This site asks a binder to satisfy two kinds of chemistry at once. Aromatic side chains and small glycines and serines offer surface for close packing, but they lie among histidines, arginines and glutamates that need water or a polar partner. The target is the biliverdin-producing heme oxygenase of Lichenihabitans psoromatis, and the binder is a 63-residue minibinder. All structures and outcomes here are computed predictions, not measurements.

Target sequence: MDNDVSTERSAINPHLGLRDATAPWHASTERAFEQFDLRHREGYVAFLLAQAGALLPLEDAVQQNGIDRFIADWGVRRRGSFVLADLERLGVPLERIPACHLPVGAYDPLAIAYVLEGSRHGARVLLRRMLTGDAVLADATMFLGQPFQAKQWTIFLDILRQNRGQPDQQAHLQETGIAGFRLFTQSAKMVAG

Starting binder: MISESILKILEKIVESSDDDDERVEALEKVLEKRNKNSPRQFSIFFLFEIFLEFFELIEEKRR

Folding the sequences together gives this model.
């Protein structure tokens, strides 16, 4: 009976199905990013490059796949310009950003938004820790310093629930979420390697 | 598993915090309570997981 209840909750609550399907790739991404020590310039630059290598193509893909139909204010949620500004402030050539690419195809824009919006919860905690480090890092706070309220996440989860779709659409949602986390892992590994 | 003490902190953060410093301090307490012997730093994705667990618990309590 636990299997039936868990399956029903995932079918009704797409974010639960998305969480369960993406969990291994989420954990891999977490491990790949833990190596960057944000308190030192070199580690923070690596973090920003790794973020940019996945964030930029994912923000392009979510826009190209029509996120505006679901989230009218998506444009104000984009962070790509902030990561680029921080890299520029630190004197980092943008050519160092990993060239990560999503294969050509249709992606579920809500799954991409899930990965991008969910990563906002911890940004200000990392900012505080980063600012205990090298003094030059105080010049490059645009990306981590963006405001975020937890109610924006609740609103997003409602949108996701309202657009749940049929089982094959839910599988597509989950596959896209996996692709999103895998792109971050790929970017981080390219920066570290 | 989110403990009851972590759940109470997260509920206050979600309901409304106008003070960003207070919210950040509360999140750091969550990390300390969850982090017994973890690495010296954590990824931006770690708090994502904690909030996912929190929202699952909120959904389970929905009547």
């Amino acid at each position: 009976m636990d299997n039936d209840v868990s399956t029903e909750r995932s079918a009704i609550n797409p974010h639960l199905g998305l969480r369960d399907a993406t969990a291994p790739w989420h954990a891999s991404t977490e491990r790949a990013f833990e190596q960057f020590d944000l308190r030192h310039r070199e580690g923070y630059v690596a973090f920003l490059l790794a973020q940019a290598g996945a964030l930029l193509p994912l923000e392009d893909a979510v826009q190209q796949n029509g996120i505006d139909r679901f989230i009218a204010d998506w444009g104000v949620r984009r962070r790509g310009s902030f990561v680029l500004a921080d890299l520029e402030r630190l004197g980092v050539p943008l050519e160092r950003i990993p060239a990560c690419h999503l294969p050509v195809g249709a992606y579920d824009p809500l799954a991409i938004a899930y990965v991008l919006e969910g990563s906002r919860h911890g940004a200000r905690v990392l900012l505080r820790r980063m600012l205990t480090g090298d003094a030059v890092l105080a010049d490059a706070t645009m990306f981590l310093g963006q405001p975020f309220q937890a109610k924006q996440w609740t609103i997003f989860l409602d949108i996701l629930r309202q657009n749940r779709g049929q089982p094959d659409q839910q599988a597509h949602l989950q596959e896209t979420g996996i692709a999103g986390f895998r792109l971050f892992t790929q970017s981080a590994k390219m920066v570290a390697g | 598993m989110i403990s009851e003490s972590i759940l109470k902190i997260l509920e206050k953060i979600v309901e409304s915090s106008d003070d960003d410093d207070e919210r950040v301090e509360a999140l750091e307490k969550v990390l300390e309570k969850r982090n017994k012997n973890s690495p010296r730093q954590f990824s931006i994705f770690f708090l994502f997981e904690i909030f996912l667990e929190f929202f699952e618990l909120i959904e389970e309590k929905r009547r």

Each mutant is built on, and compared with, the best design so far, called the incumbent. Substitutions are always in the binder.

## Mutant 1: F55L

F55L ranks worse than the starting design. It replaces an aromatic ring in binder helix 3 with a smaller aliphatic group. Neither design docks convincingly, so there are no reliable contacts to explain the drop.

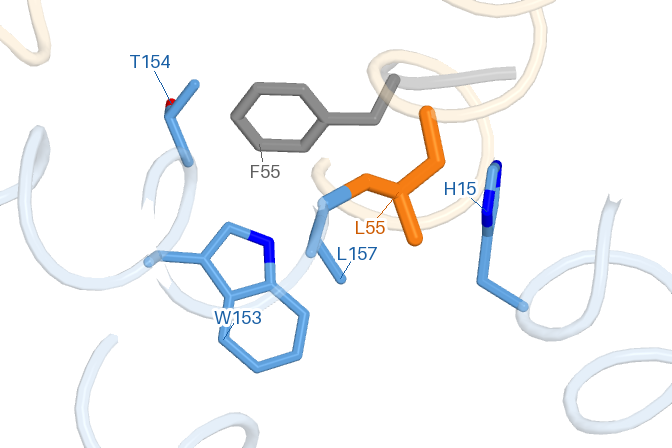
F55L near target His15, Trp153 and Thr154, with the old side chain gray, the new one orange and target residues blue. In every panel, a dashed line is a polar contact in that particular model; some don't hold up in repeat predictions, and the text doesn't count them.

## Mutant 2: Q41R/I44V

Q41R/I44V underperforms in silico. It adds a positive charge to the loop before helix 3 and trims a methyl group from that helix. The placement remains uncertain, and neither substitution can be singled out.

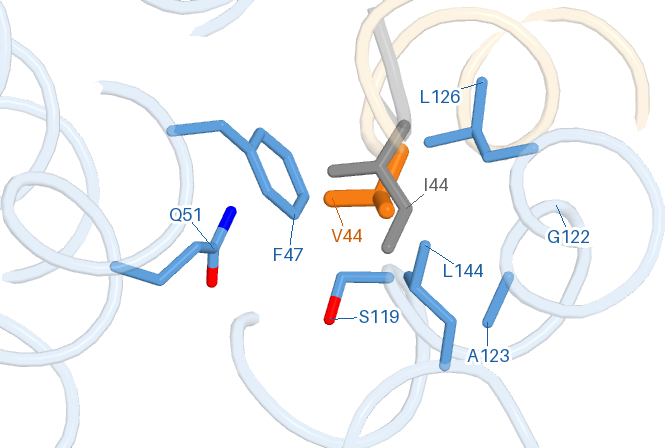
I44V with target Ser119, Gly122 and Leu126.

## Mutant 3: R23V/E25W

With R23V/E25W, computed binding goes down. Two charged residues in helix 2 become hydrophobic, but without a trustworthy binding mode the cause stays open. The starting design remains the incumbent.

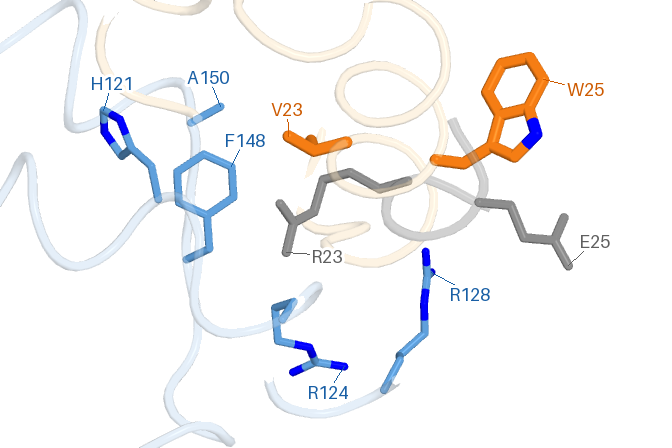
R23V/E25W near target His121, Arg124 and Phe148.

## Mutant 4: L47F

L47F ranks better and becomes the incumbent. The binder now has a credible pose, in which the new helix 3 ring lies against target His121, Gly122 and Val125. Glycine leaves the backbone exposed, and a flat ring plausibly covers that patch well.

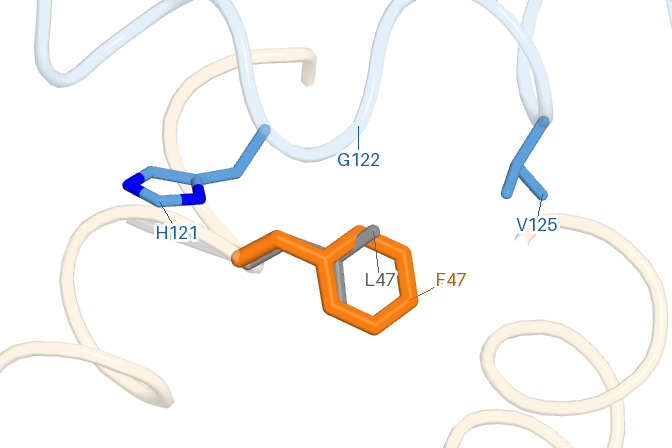
L47F with target His121, Gly122 and Val125.

## Mutant 5: E49S

The modelled interface deteriorates with E49S, which is set aside. Glu49 in helix 3 forms a salt bridge with target Arg19, whereas serine hydrogen-bonds to target Glu30. Binder Asp18 also loses its hydrogen bond to target Gln149. In this pose, a neutral hydrogen bond may be poor compensation for the charge pair.

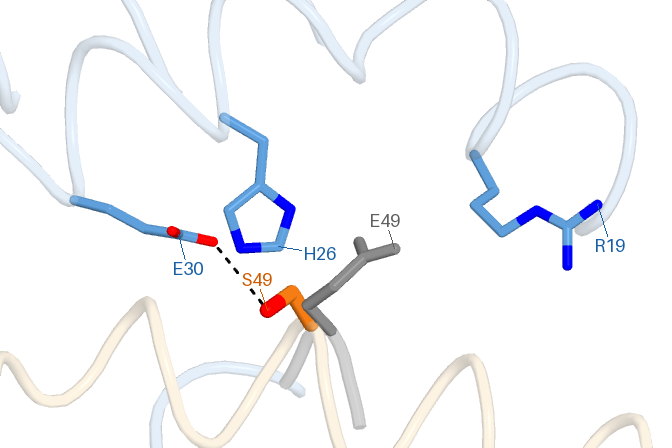
E49S with target Arg19, His26 and Glu30.

## Mutant 6: R23F

R23F is predicted to bind more weakly and is dropped. Arg23 in helix 2 donates a hydrogen bond to the backbone of target His121, while phenylalanine rests on target Phe148 and Ala150. New salt bridges appear elsewhere, but binder Phe42 and Phe47 lose their packing on target Leu126 and His121, respectively. The backbone bond may help hold that arrangement together.

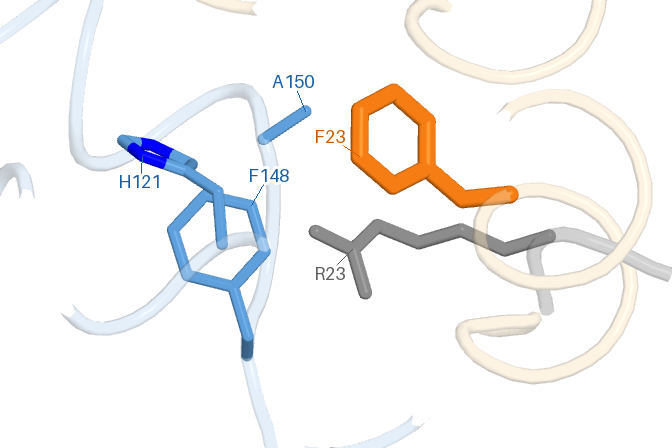
R23F with target His121, Phe148 and Ala150.

## Mutant 7: L31I/L52Q

L31I/L52Q outperforms the incumbent in silico and replaces it. Position 31 in helix 2 only grazes target Val125, before and after. In helix 3, Gln52 keeps leucine's packing against target Arg19 and Tyr114 and adds hydrogen bonds to target His15 and Tyr114, so an amide seems suited to this polar corner.

The pose also shifts: binder Val24 leaves target Arg124 and Val125, and binder Glu28 pairs with Arg124. The gain cannot be assigned to one substitution.

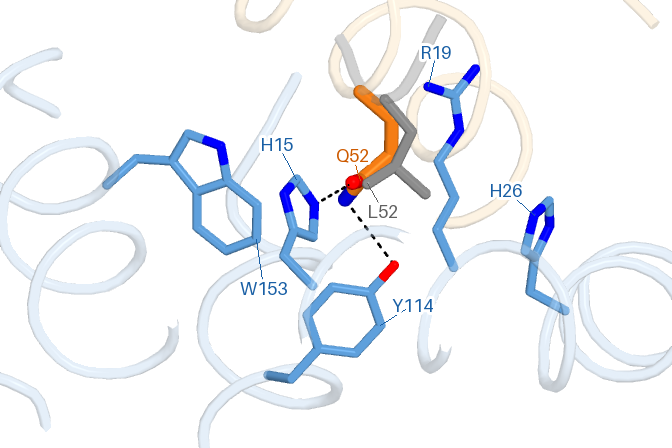
L52Q with target His15, Arg19 and Tyr114.

## Mutant 8: D21V/E49D

Computed binding falls sharply with D21V/E49D, so the incumbent stays. Asp21 in helix 2 hydrogen-bonds to the backbone of target Ala150, which a valine side chain cannot do, and Val21 finds no lasting contact. Glu49, now only brushing target Arg19 and His26, gives way to an aspartate that packs on His26. The lost hydrogen bond is a plausible cause, though it is not tested alone.

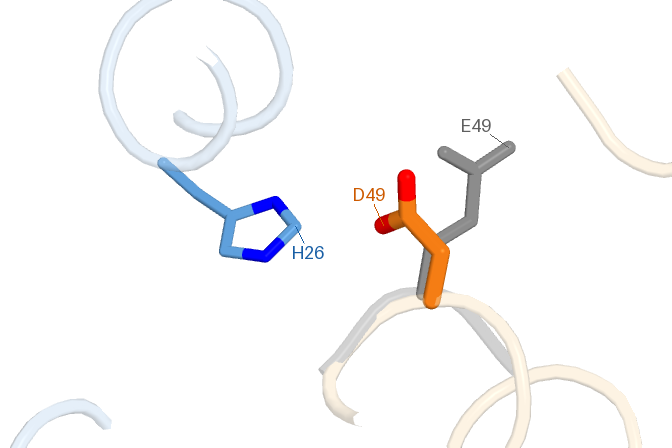
E49D beside target His26.

## Mutant 9: Q41D/F47L

Q41D/F47L ranks better and is carried forward. In the loop, Gln41 lies against target Glu34, Phe36 and Asp37, while Asp41 has no steady partner. Restoring Leu47 reduces the ring's packing across target His121, Gly122, Val125 and Leu126 to a light touch on the first two. Binder Ser43 gains contact with target Glu34, but the contacts do not really explain the improvement. The ring that helped earlier is evidently dispensable in this background.

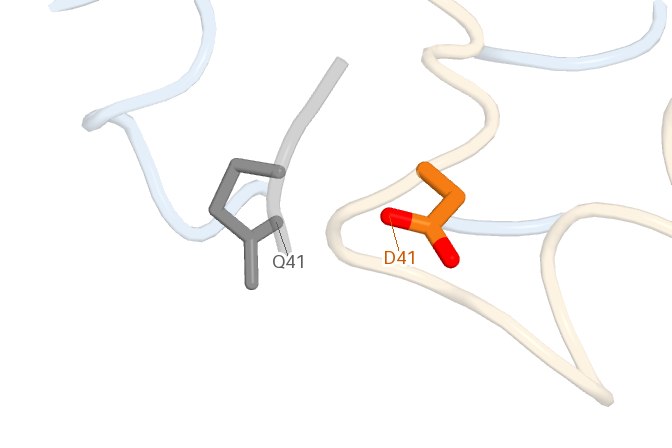
Q41D, with the old binder laid onto the new pose and no target residue close enough to draw.

## Mutant 10: I31V/F48L

I31V/F48L ranks far worse and is discarded. Position 31 skims target Val125 with either side chain. Phe48 in helix 3, however, nestles among target His26, Val115, Gly118, Ser119 and Phe181, and leucine loses Val115 and Ser119. That suggests an underfilled pocket, although two residues change here.

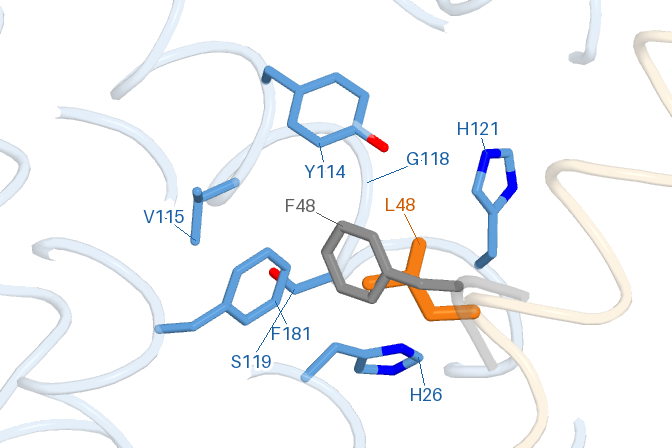
F48L with target His26, Val115, Gly118, Ser119 and Phe181.

## Mutant 11: F48L

F48L alone is also predicted to bind much more weakly, which shows that this substitution suffices for a large loss. Of the ring's partners, leucine keeps only target His26, and binder Gln52 loses its packing on target Arg19. New contacts from binder Phe51 and Phe55 do not compensate. The pocket seems to need the reach and flat face of a ring, and Phe48 stays.

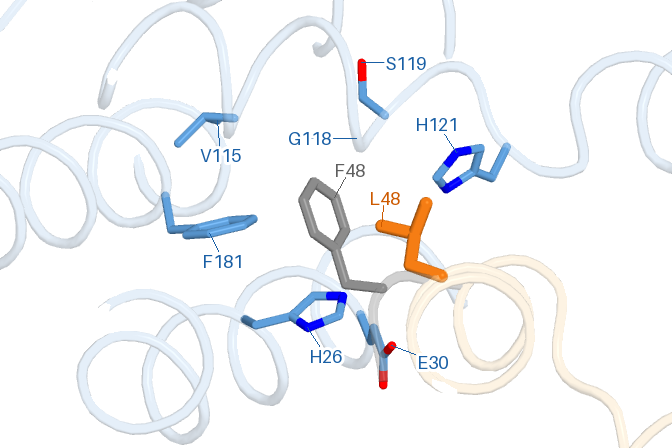
F48L with target His26, Val115, Gly118 and Phe181.

## Mutant 12: F48W/E53V

F48W/E53V underperforms by a wide margin and is not kept. Tryptophan retains most of phenylalanine's neighbours, adds target Tyr114 and hydrogen-bonds to the backbone of target Gly118, but loses target Val115. Further along helix 3, Val53 gives up the salt bridge from Glu53 to target Arg19. An oversized ring, the missing charge or both could be responsible.

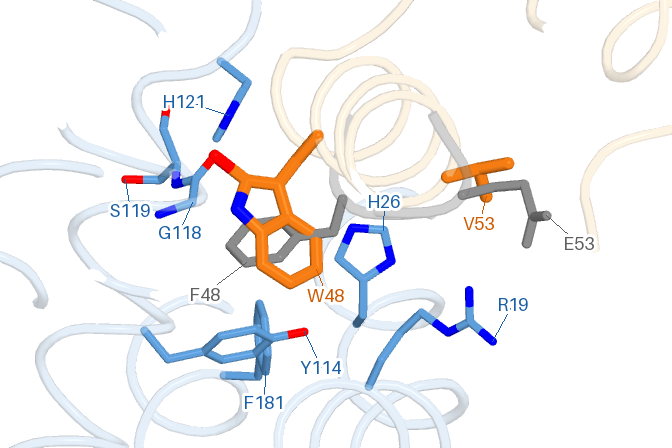
F48W/E53V with target Arg19, His26, Tyr114 and Gly118.

## Mutant 13: I44V/E49D/E59A

With I44V/E49D/E59A, all in helix 3, computed binding goes down and the incumbent holds. Ile44 packs on target Val125, Leu126 and Arg129; valine keeps Leu126 but otherwise turns to target Ser119 and Phe47. Asp49 gains a salt bridge to target Arg19, yet sits close to target Glu30, where repulsion may offset it. Ala59 loses a faint contact with target Arg161. These effects cannot be separated.

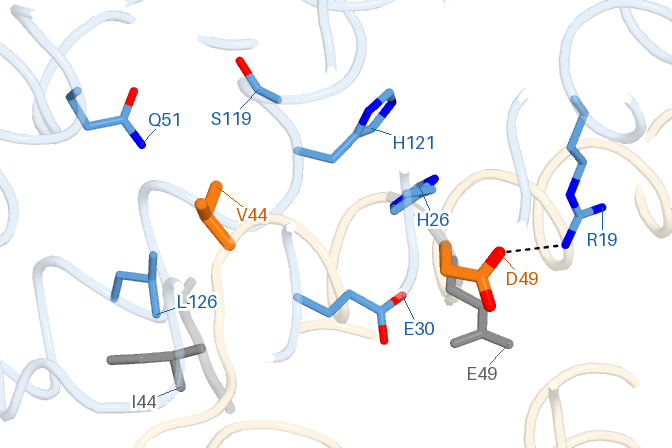
I44V/E49D with target Arg19, Glu30 and Leu126, the old binder laid onto the new pose.

## Mutant 14: F46Y/E49S/R62T

The modelled interface improves with F46Y/E49S/R62T, the new incumbent. All three lie in helix 3. Tyr46 keeps target Glu30 but gives up phenylalanine's contacts with target Thr29, Phe33 and Phe184. Where Glu49 only grazes target His26, Ser49 hydrogen-bonds to both His26 and Glu30. Position 62 has no steady contact either way, and binder Ile44 and Phe45 gain packing on target Gly122 and Ser119, respectively.

E49S ranks worse in mutant 5, but there it costs a salt bridge that Glu49 no longer makes. That may explain the difference, though the three substitutions share the credit.

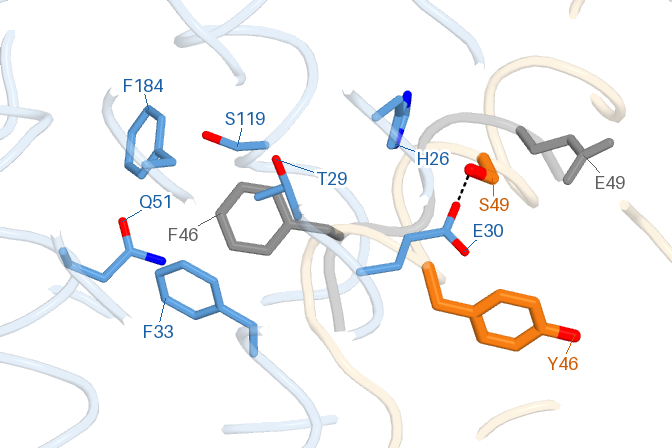
F46Y/E49S with target His26, Thr29, Glu30 and Phe33.

## Mutant 15: K29D/E32V/N35E

K29D/E32V/N35E ranks about the same, so the incumbent is retained. In helix 2, Asp29 gains a salt bridge to target Arg128 where lysine has no partner. Val32 loses glutamate's bridge to that arginine but still packs on target Val125. Glu35 drops asparagine's slight contacts around target Leu126. The charge pair in effect moves along the helix, which may be why little changes.

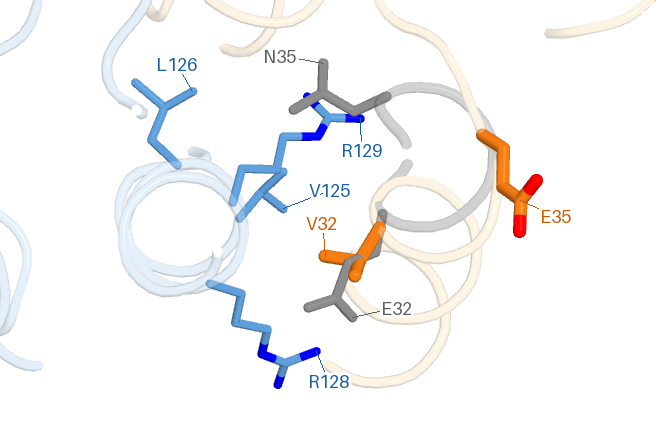
E32V/N35E with target Val125, Leu126, Arg128 and Arg129.

## Mutant 16: R40I/Y46A

R40I/Y46A leaves computed binding essentially level and is not adopted. Ile40 in the loop loses arginine's hydrogen bond to the backbone of target Glu34, while Ala46 still touches target Glu30. Binder Gln52 gains a hydrogen bond to target His15. Unless the effects cancel, neither large side chain contributes much.

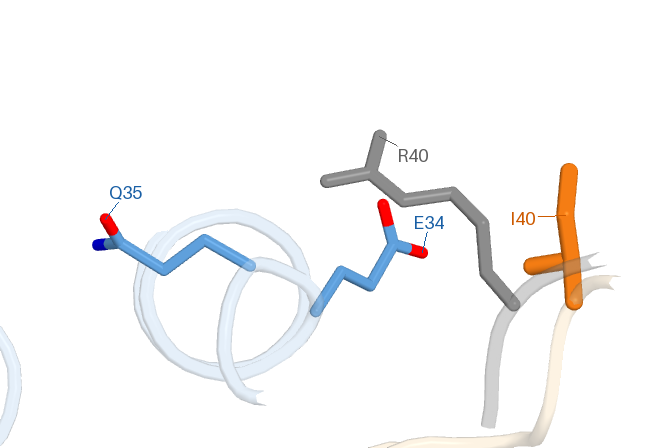
R40I near target Glu34 and Gln35.

## What the predictions favor

The best design overall is mutant 14, which ranks far better than the start and has a confidently predicted interface. It carries L31I/Q41D/F46Y/E49S/L52Q/R62T.

Final binder: MISESILKILEKIVESSDDDDERVEALEKVIEKRNKNSPRDFSIFYLFSIFQEFFELIEEKTR

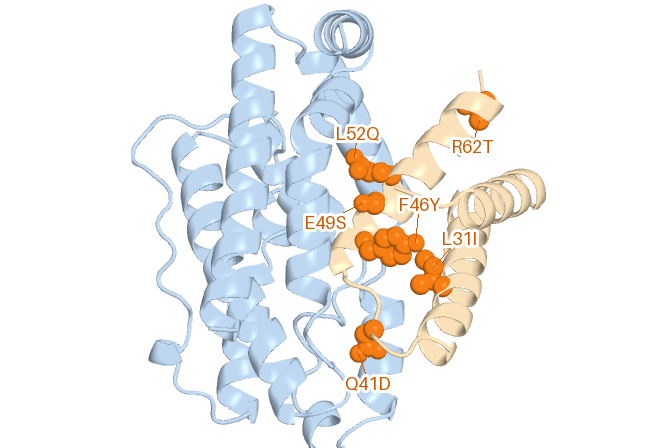
The final complex, with the target pale blue, the binder pale orange and side chains that differ from the start as orange spheres.

The predictions favor a binder that presents hydrophobic side chains from helix 3. The best-supported requirement is Phe48, which in the final model sits among target His26, Tyr114, Val115, Gly118, Trp153 and Phe181. Binder Phe45 covers target Phe33, Phe181 and Phe184, and binder Phe55 meets target His121 and Trp153. Binder Ile44, Leu47 and Phe51 lie over target Gly122. Phe45 and Phe51 are never varied, so their roles rest on structure alone.

Around this core, the modelled interface favors polar partners: a small hydroxyl at binder position 49 for target His26 and Glu30, and an amide at 52 for target Tyr114. Binder acids Glu28, Glu32, Asp41, Glu53 and Glu59 pair with target Arg124, Arg128, Arg129, Arg19 and Arg161, respectively, although Asp41 also lies near the like-charged target Asp37. Binder positions 40 and 46 appear tolerant.

Above all, the predictions argue against shrinking binder Phe48 to leucine. They also disfavor leucine at 55 and phenylalanine at 23 in the backgrounds tried. Tryptophan at 48, aspartate at 49 and valine at 21, 44 or 53 deserve caution, but each occurs only alongside other substitutions in mutants that rank worse.